# A minibinder on the surface of a 2Fe-2S ferredoxin

The starting design is a 67-residue minibinder that meets its target, a 2Fe-2S ferredoxin from Planctomycetia, with a strand, a loop and a helix.

Target: MSKPKKLSDSIEEARKKAKKAGLDQVSRSIGMCVDTRTAKCASKKSMQATWKHLRERIKQFNRDSAKLGKRQGKLMRLKLGCMGLCKGGPIVVVFPDGVWYGGCTPDVIDRIIDEHLIGGNIVTEHVISQPCQASLIPSV

Starting design: GRRIVTEDVELDDDWEIEAAREAIEGHAHAMMLHFARPRGARSARLLSVDVRETPEGLRVTLTFEIN

Structure prediction before any mutation:
């Protein structure tokens, strides 16, 4: 028994258009540099604790963002390979901002989300690298 | 100097592969820039994104060109 097309099919098309227009897009990615082989950036336990906490906070953020209708969008958690820093972990990167954070305990993750992502203020004492200065490519 | 770089990113949660693919493709440029910046690249261009299932979850492979 086939169902006739309904007004709800129109609404679904509207949802697809809204998604393409960026109304429901992932606005930022939070990646963690995880060295699962050697744990050179931090101990395995500390990296696991931060990784799990980040997941919980991202889920909470995404629920709150949808509930409040804010333009912050959604967050995505990424597991990244080590890029050669191998010190000062756990290391977290915020996209597209390009800010690298170190010493990222669960408490620091909370500060990054609350102060940087929500409040607009970089957590400067934990910054390792901040490539968004005025210069495009440093000439030294 | 043109160089081709391949980087893997993992998602270890219970994402549906199609939903994960859509999200990853929407953010792939930002992930490419993350990998390109520490290499000192002046520019980067995303060549491909591949998303596949593995025993550990989903794996994303980005291939990009840097100069």
């Amino acid at each position: 028994m086939s169902k006739p097309k309904k007004l709800s099919d129109s609404i679904e098309e509207a949802r697809k258009k809204a998604k393409k227009a960026g109304l429901d897009q992932v606005s930022r990615s939070i990646g963690m540099c995880v060295d699962t082989r050697t744990a050179k950036c931090a101990s395995k336990k500390s990296m696991q604790a931060t990784w799990k906490h980040l997941r919980e906070r991202i889920k909470q953020f995404n629920r709150d963002s949808a509930k409040l209708g804010k333009r912050q969008g959604k967050l995505m958690r990424l597991k990244l390979g080590c890029m050669g820093l191998c010190k000062g972990g756990p290391i977290v990167v915020v996209f597209p901002d390009g800010v690298w954070y170190g010493g990222c305990t669960p408490d620091v993750i909370d500060r990054i989300i609350d102060e940087h992502l929500i409040g607009g203020n970089i957590v400067t004492e934990h910054v390792i690298s901040q490539p968004c200065q005025a210069s495009l490519i440093p000439s030294v | 100097g043109r160089r081709i770089v391949t980087e893997d990113v993992e998602l270890d949660d219970d994402w549906e592969i199609e939903a994960a693919r859509e999200a990853i493709e929407g953010h792939a440029h930002a992930m490419m820039l993350h990998f390109a910046r520490p290499r000192g690249a002046r520019s980067a261009r995303l060549l491909s994104v591949d998303v596949r299932e593995t025993p550990e979850g989903l794996r994303v492979t980005l291939t990009f060109e840097i100069n």

The binder's first strand lies along the target's L78, K79 and L80, with a backbone hydrogen bond from its E10 to K79. In the following loop, binder D12 and D13 form salt bridges with target R77 and R55. The helix then crosses a largely hydrophobic face that includes target M76, M83, F95 and W100.

All structures and binding effects here come from computation, not experiment. Each design is compared with its parent, the best design so far, and every edit is to the binder.

## The helix face

I24→Y + F35→M + R37→Y is predicted to be strongly unfavorable for binding. In the parent, these helix residues rest against target M76, M83 and P131, respectively. Tyrosine may be too bulky at 24, but the variant has no reliable placement on the target, so the cause stays open.

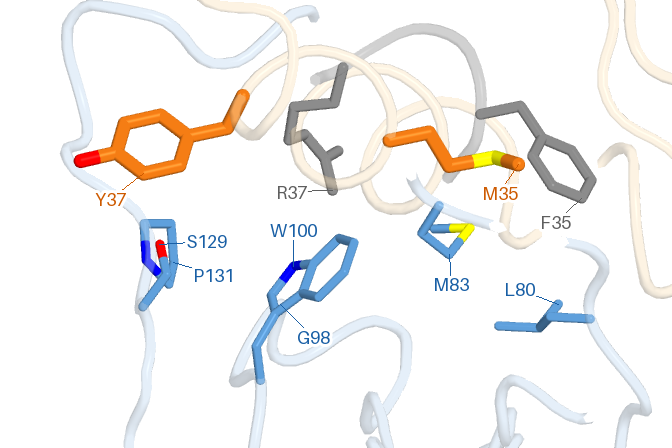
F35→M and R37→Y near target M83, W100 and P131, with old side chains in gray, new ones in orange and target residues in blue. Throughout, dashed lines are the polar contacts of just the one model drawn; the text follows the consensus of the predictions, so the two can differ.

Next is A30→E. Predicted affinity for the target: about the same. Alanine touches target F95, while glutamate touches neighboring P96. The position seems to have room for a longer, charged side chain without profiting from it, and the parent stays.

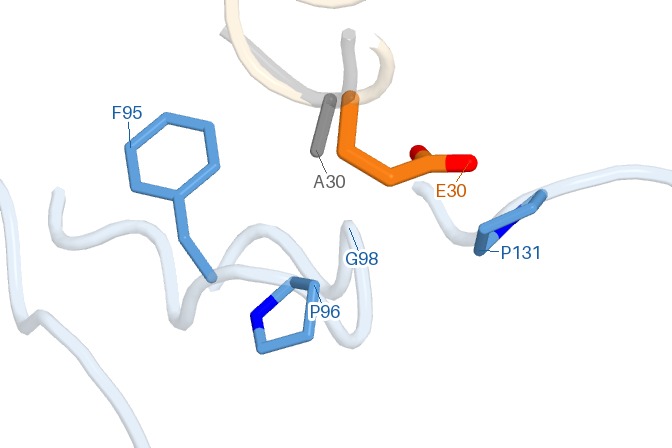
A30→E near target F95 and P96, with the old binder laid onto the new pose.

Were the binder to take on E7→I + E22→D + H27→L, the predicted result would be a large loss of binding. Neither glutamate has a steady target contact, whereas H27 lies against target R28 and S29 and hydrogen-bonds to S29. Leucine's side chain cannot make that bond, a plausible cause, though the variant's pose is too uncertain to check.

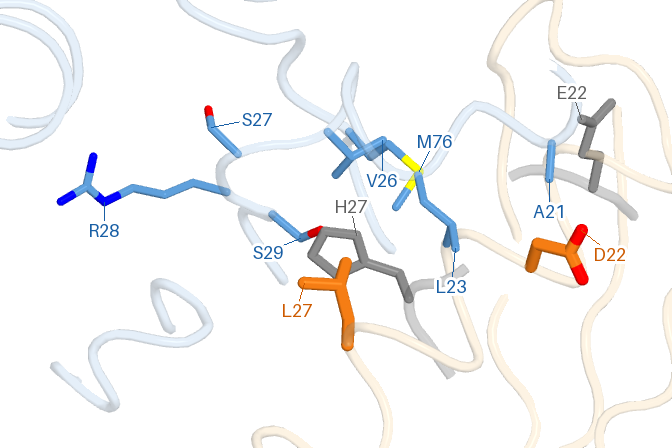
H27→L and E22→D, with target V26, S27, R28 and S29.

Modelled binding after D13→Q + A23→W + M31→L: sharply reduced, with no dependable pose. Glutamine gives up the loop's charge pairing with target R55. In the helix, tryptophan puts a large ring where alanine just grazes target V26 and M76, and leucine reshapes a contact with target L78. Any of these could be responsible.

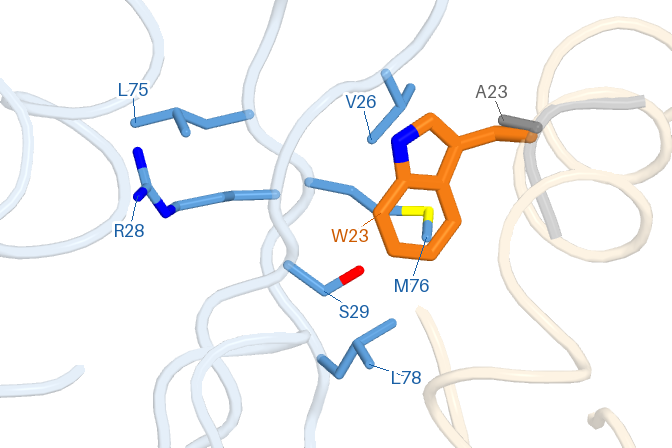
A23→W near target V26 and M76, with the variant laid onto the earlier pose.

## The loop and the helix end

With D12→I + E16→D + P38→L, binding rises, per the model, and this design becomes the parent. Isoleucine trades the salt bridge to target R77 for light contact with W51, R77 and K79, while position 16 has no steady contact either way. Leucine keeps proline's partners, target M83 and W100, and may suit both that greasy patch and the helix better.

Elsewhere, binder A23 settles against target M76, and binder H27 and R37 gain hydrogen bonds to the backbone of target S27 and G98. This design alone cannot say which edit deserves the credit.

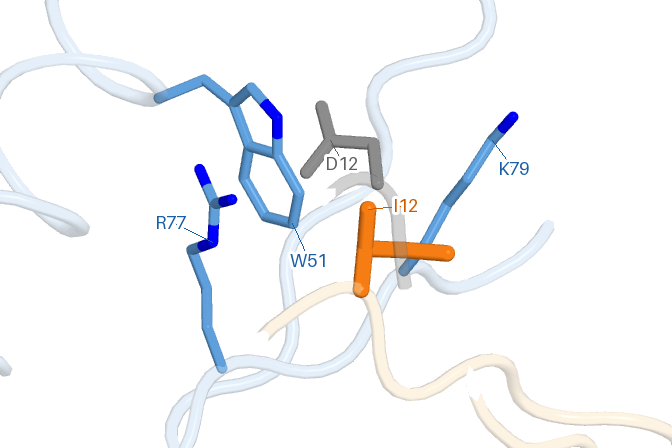
D12→I beside target W51, R77 and K79.

As a result of I12→Q + H29→R + A30→I, predicted affinity decreases steeply. Binder I12 is only lightly engaged, H29 has no steady partner, and A30 now sits against target P96. Branched isoleucine might fit poorly where glutamate was tolerated, but without a trustworthy pose that is a guess.

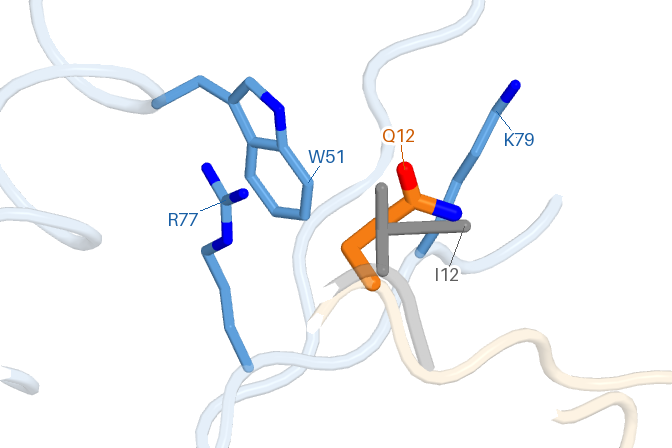
I12→Q near target W51, R77 and K79, with the variant laid onto the earlier pose.

I12→T + F35→P is computed to be highly unfavorable, leaving the binder without a clear pose. Both old side chains make only glancing contacts in this parent, F35 with target L80. The likelier problem is the backbone: proline lacks the amide hydrogen a helix needs, and could distort the stretch carrying binder H34, R37 and L38.

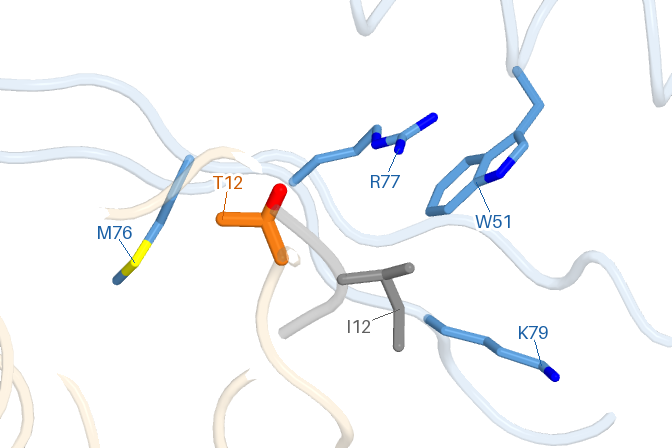
I12→T near target W51, R77 and K79, with the variant laid onto the earlier pose.

Now A30→S + R37→D + L38→I. Predicted affinity: much worse, with the placement unresolved. The parent's R37 lies against target W100 and hydrogen-bonds to G98 and S129, a reach that short, negative aspartate is unlikely to match. The other edits alter contacts with target P96, M83 and W100, and all three new residues favor a helix less than the old ones.

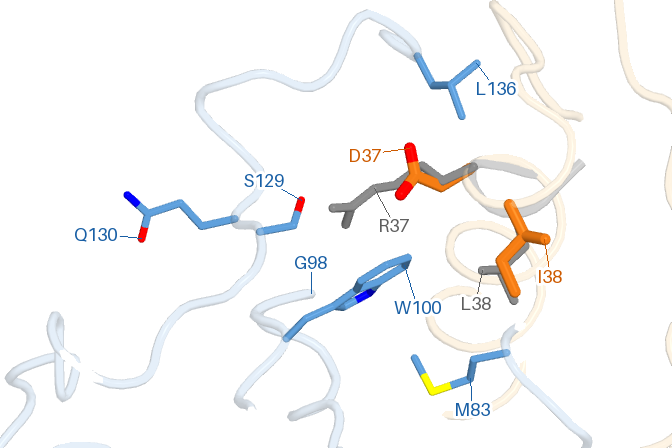
R37→D and L38→I near target M83, G98, W100 and S129, with the variant laid onto the earlier pose.

If the binder took on A30→D + M31→E + L33→R, the model would expect far weaker binding. Binder L33 has no steady contact, but A30 and M31 meet target P96 and F95. No credible pose emerges. Burying a charge against F95 in place of methionine is a reasonable suspect, though it is not tested alone.

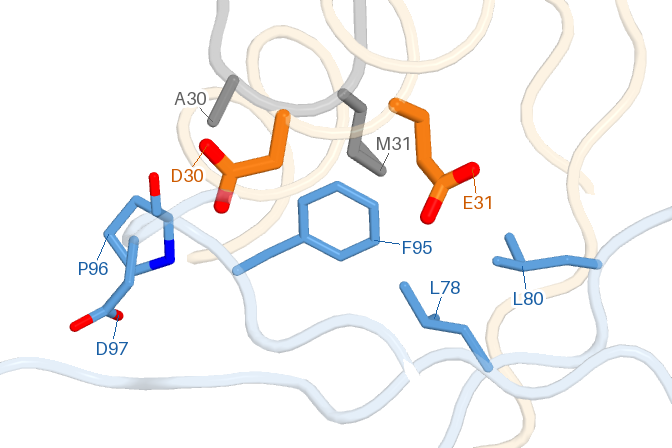
A30→D and M31→E near target L78, F95 and P96, with the variant laid onto the earlier pose.

Predicted binding after L38→F + R42→A: greatly reduced. Phenylalanine keeps target W100 but exchanges M83 for L85, and binder R37 loses its own contact with W100. On the second strand, alanine drops arginine's faint contact with target L136. The ring may fit this patch less well than leucine, although the two edits cannot be separated.

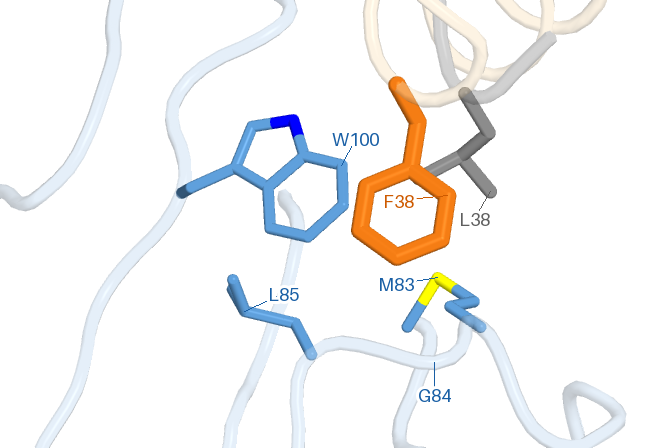
L38→F among target M83, L85 and W100.

## The strand, the loop and the central helix

With I12→D alone, binding holds roughly steady in the model, so the parent keeps isoleucine. Aspartate regains its salt bridge with target R77 as binder D13 loses one to the same residue. Binder D14 picks up target R55 and K59, and binder M31 gains L78, but binder R37 loses its bond to G98.

These trades appear to cancel. Since undoing D12→I costs so little, the earlier gain probably came from P38→L or E16→D, and of those only position 38 has steady target contacts.

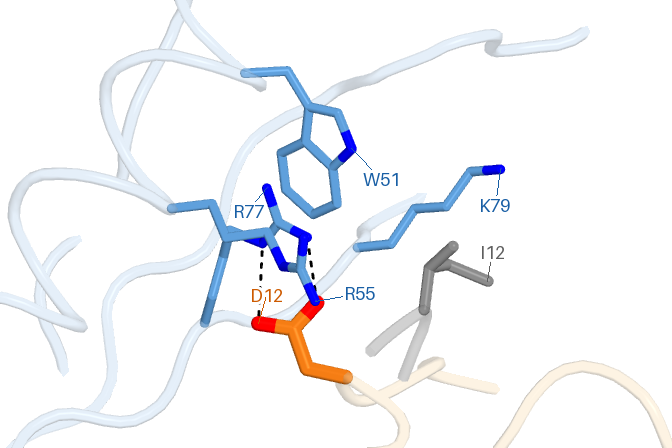
I12→D with target W51, R55, R77 and K79.

As a result of E10→I + L11→F + D13→G, expected affinity falls a long way, and the pose becomes uncertain. The parent's E10 pairs with target K79 through its backbone, which isoleucine could in principle also do. However, phenylalanine may crowd L11's place against target M76 and L78, and glycine both removes D13's salt bridge with R77 and loosens the loop.

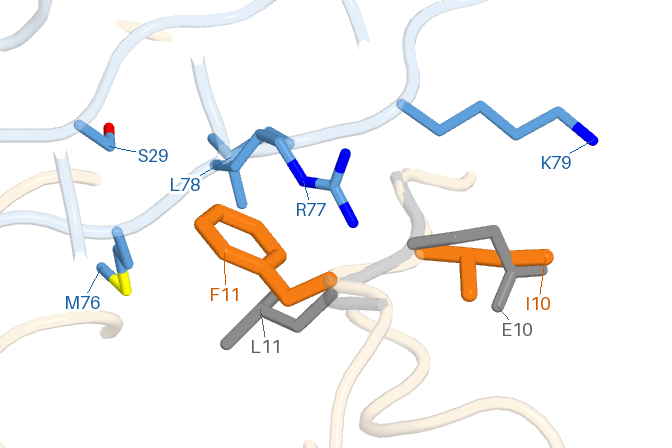
L11→F and E10→I along target M76, L78 and K79, with the variant laid onto the earlier pose.

H34→E is predicted to be favorable for binding, and it joins the parent. Histidine touches target V93, F95 and W100, with a hydrogen bond to W100. Glutamate keeps that bond and the contact with F95, swapping V93 for G98. Its carboxylate may be a better acceptor for tryptophan's ring NH. Nearby, binder F35 regains target M83, and the gain comes despite binder R37 letting go of G98 and W100.

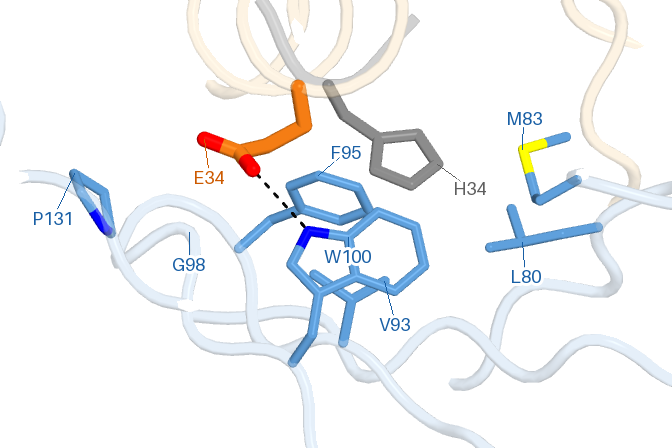
H34→E among target V93, F95, G98 and W100.

Next is D8→V + I12→D. Predicted affinity: improved, and both edits are carried forward. Position 8 only brushes target G81 before and after, though valine generally suits a strand better than aspartate. Position 12 leaves target W51 to form salt bridges with R77 and K79, and binder L38 adds target L85. I12→D was neutral on the previous parent, so the gain could reflect valine, the new E34 background or the combination.

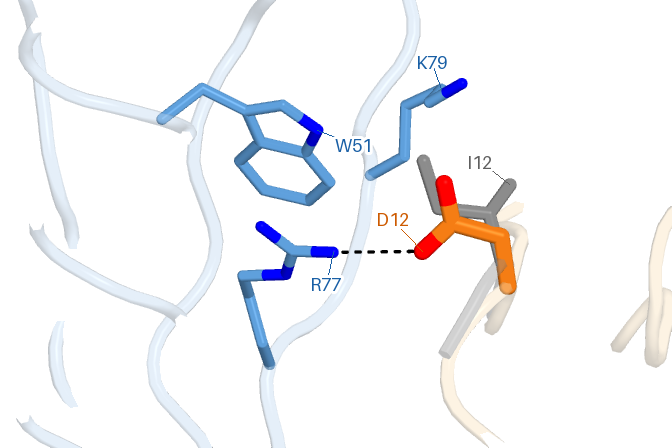
I12→D next to target W51, R77 and K79.

Were the binder to adopt D12→R + M31→I + L38→I, it would be predicted to bind much more weakly. Arginine touches target W51 and hydrogen-bonds to R77 through the backbone, but gives up the salt bridges and brings a positive charge close to K79. Binder I31 keeps target L78 and F95, while I38 holds only W100, losing M83 and L85. Binder H27 and F35 also shed contacts, so several causes are possible.

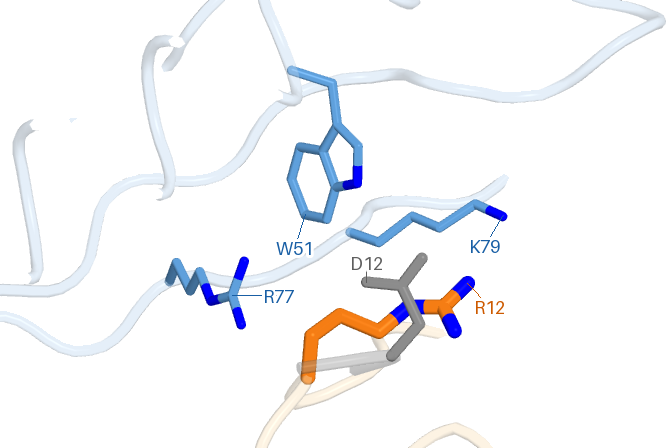
D12→R facing target W51, R77 and K79.

Modelled binding after M31→I alone: far lower. Both side chains touch target L78 and F95, so the local contacts don't explain it. Farther off, binder D12 and D13 lose salt bridges to target K79 and R77, and binder H27 loses P96. Perhaps isoleucine, branched close to the backbone, shifts how the helix sits. This edit could by itself account for the preceding design's drop, so that drop says little about D12→R or L38→I.

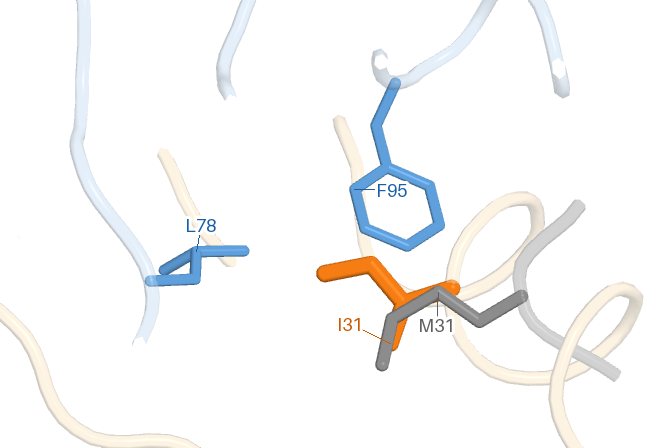
M31→I against target L78 and F95.

## What this target wants

The best design carries D8→V + E16→D + H34→E + P38→L, with D12 back as it began. It is predicted to bind far better than the starting design, and its modelled interface is confident.

Final design: GRRIVTEVVELDDDWDIEAAREAIEGHAHAMMLEFARLRGARSARLLSVDVRETPEGLRVTLTFEIN

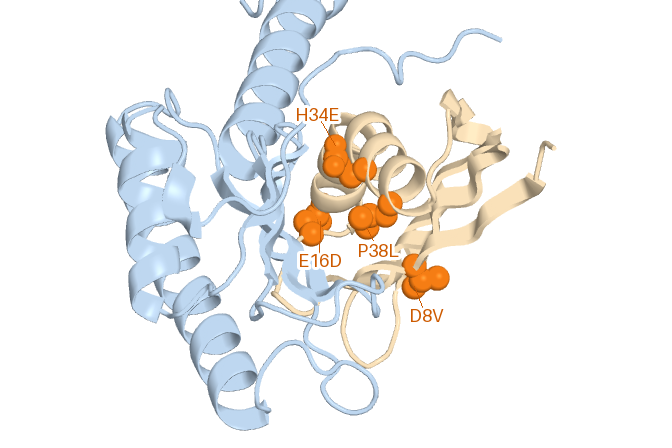
The final complex, with the target in pale blue, the binder in pale orange and side chains that differ from the start as orange spheres.

The predictions favor a hydrophobic core: binder L11 and I24 against target M76 and L78, M31 between L78 and F95, F35 on M83 and F95, and L38 across M83, L85 and W100. Binder V9, W15 and A23 extend that surface. The clearest single-edit lessons are to keep flexible methionine at 31 over isoleucine, and to prefer glutamate to histidine at 34, where it hydrogen-bonds to target W100.

Around that core, the favored design pairs its strand with target K79 through E10 and hydrogen-bonds to target S27 and S29 through H27, and to S129 through R37. Its acidic D12 and D13 face the target's basic R77 and K79, although position 12 also tolerates isoleucine, and position 30 accepts glutamate as well as alanine.

The warnings from combined edits are less certain. They argue against proline at 35, charge at 31, bulky rings at 11, 23, 24 or 38, a positive charge at 12, and side chains that forfeit the polar contacts at 13, 27 or 37.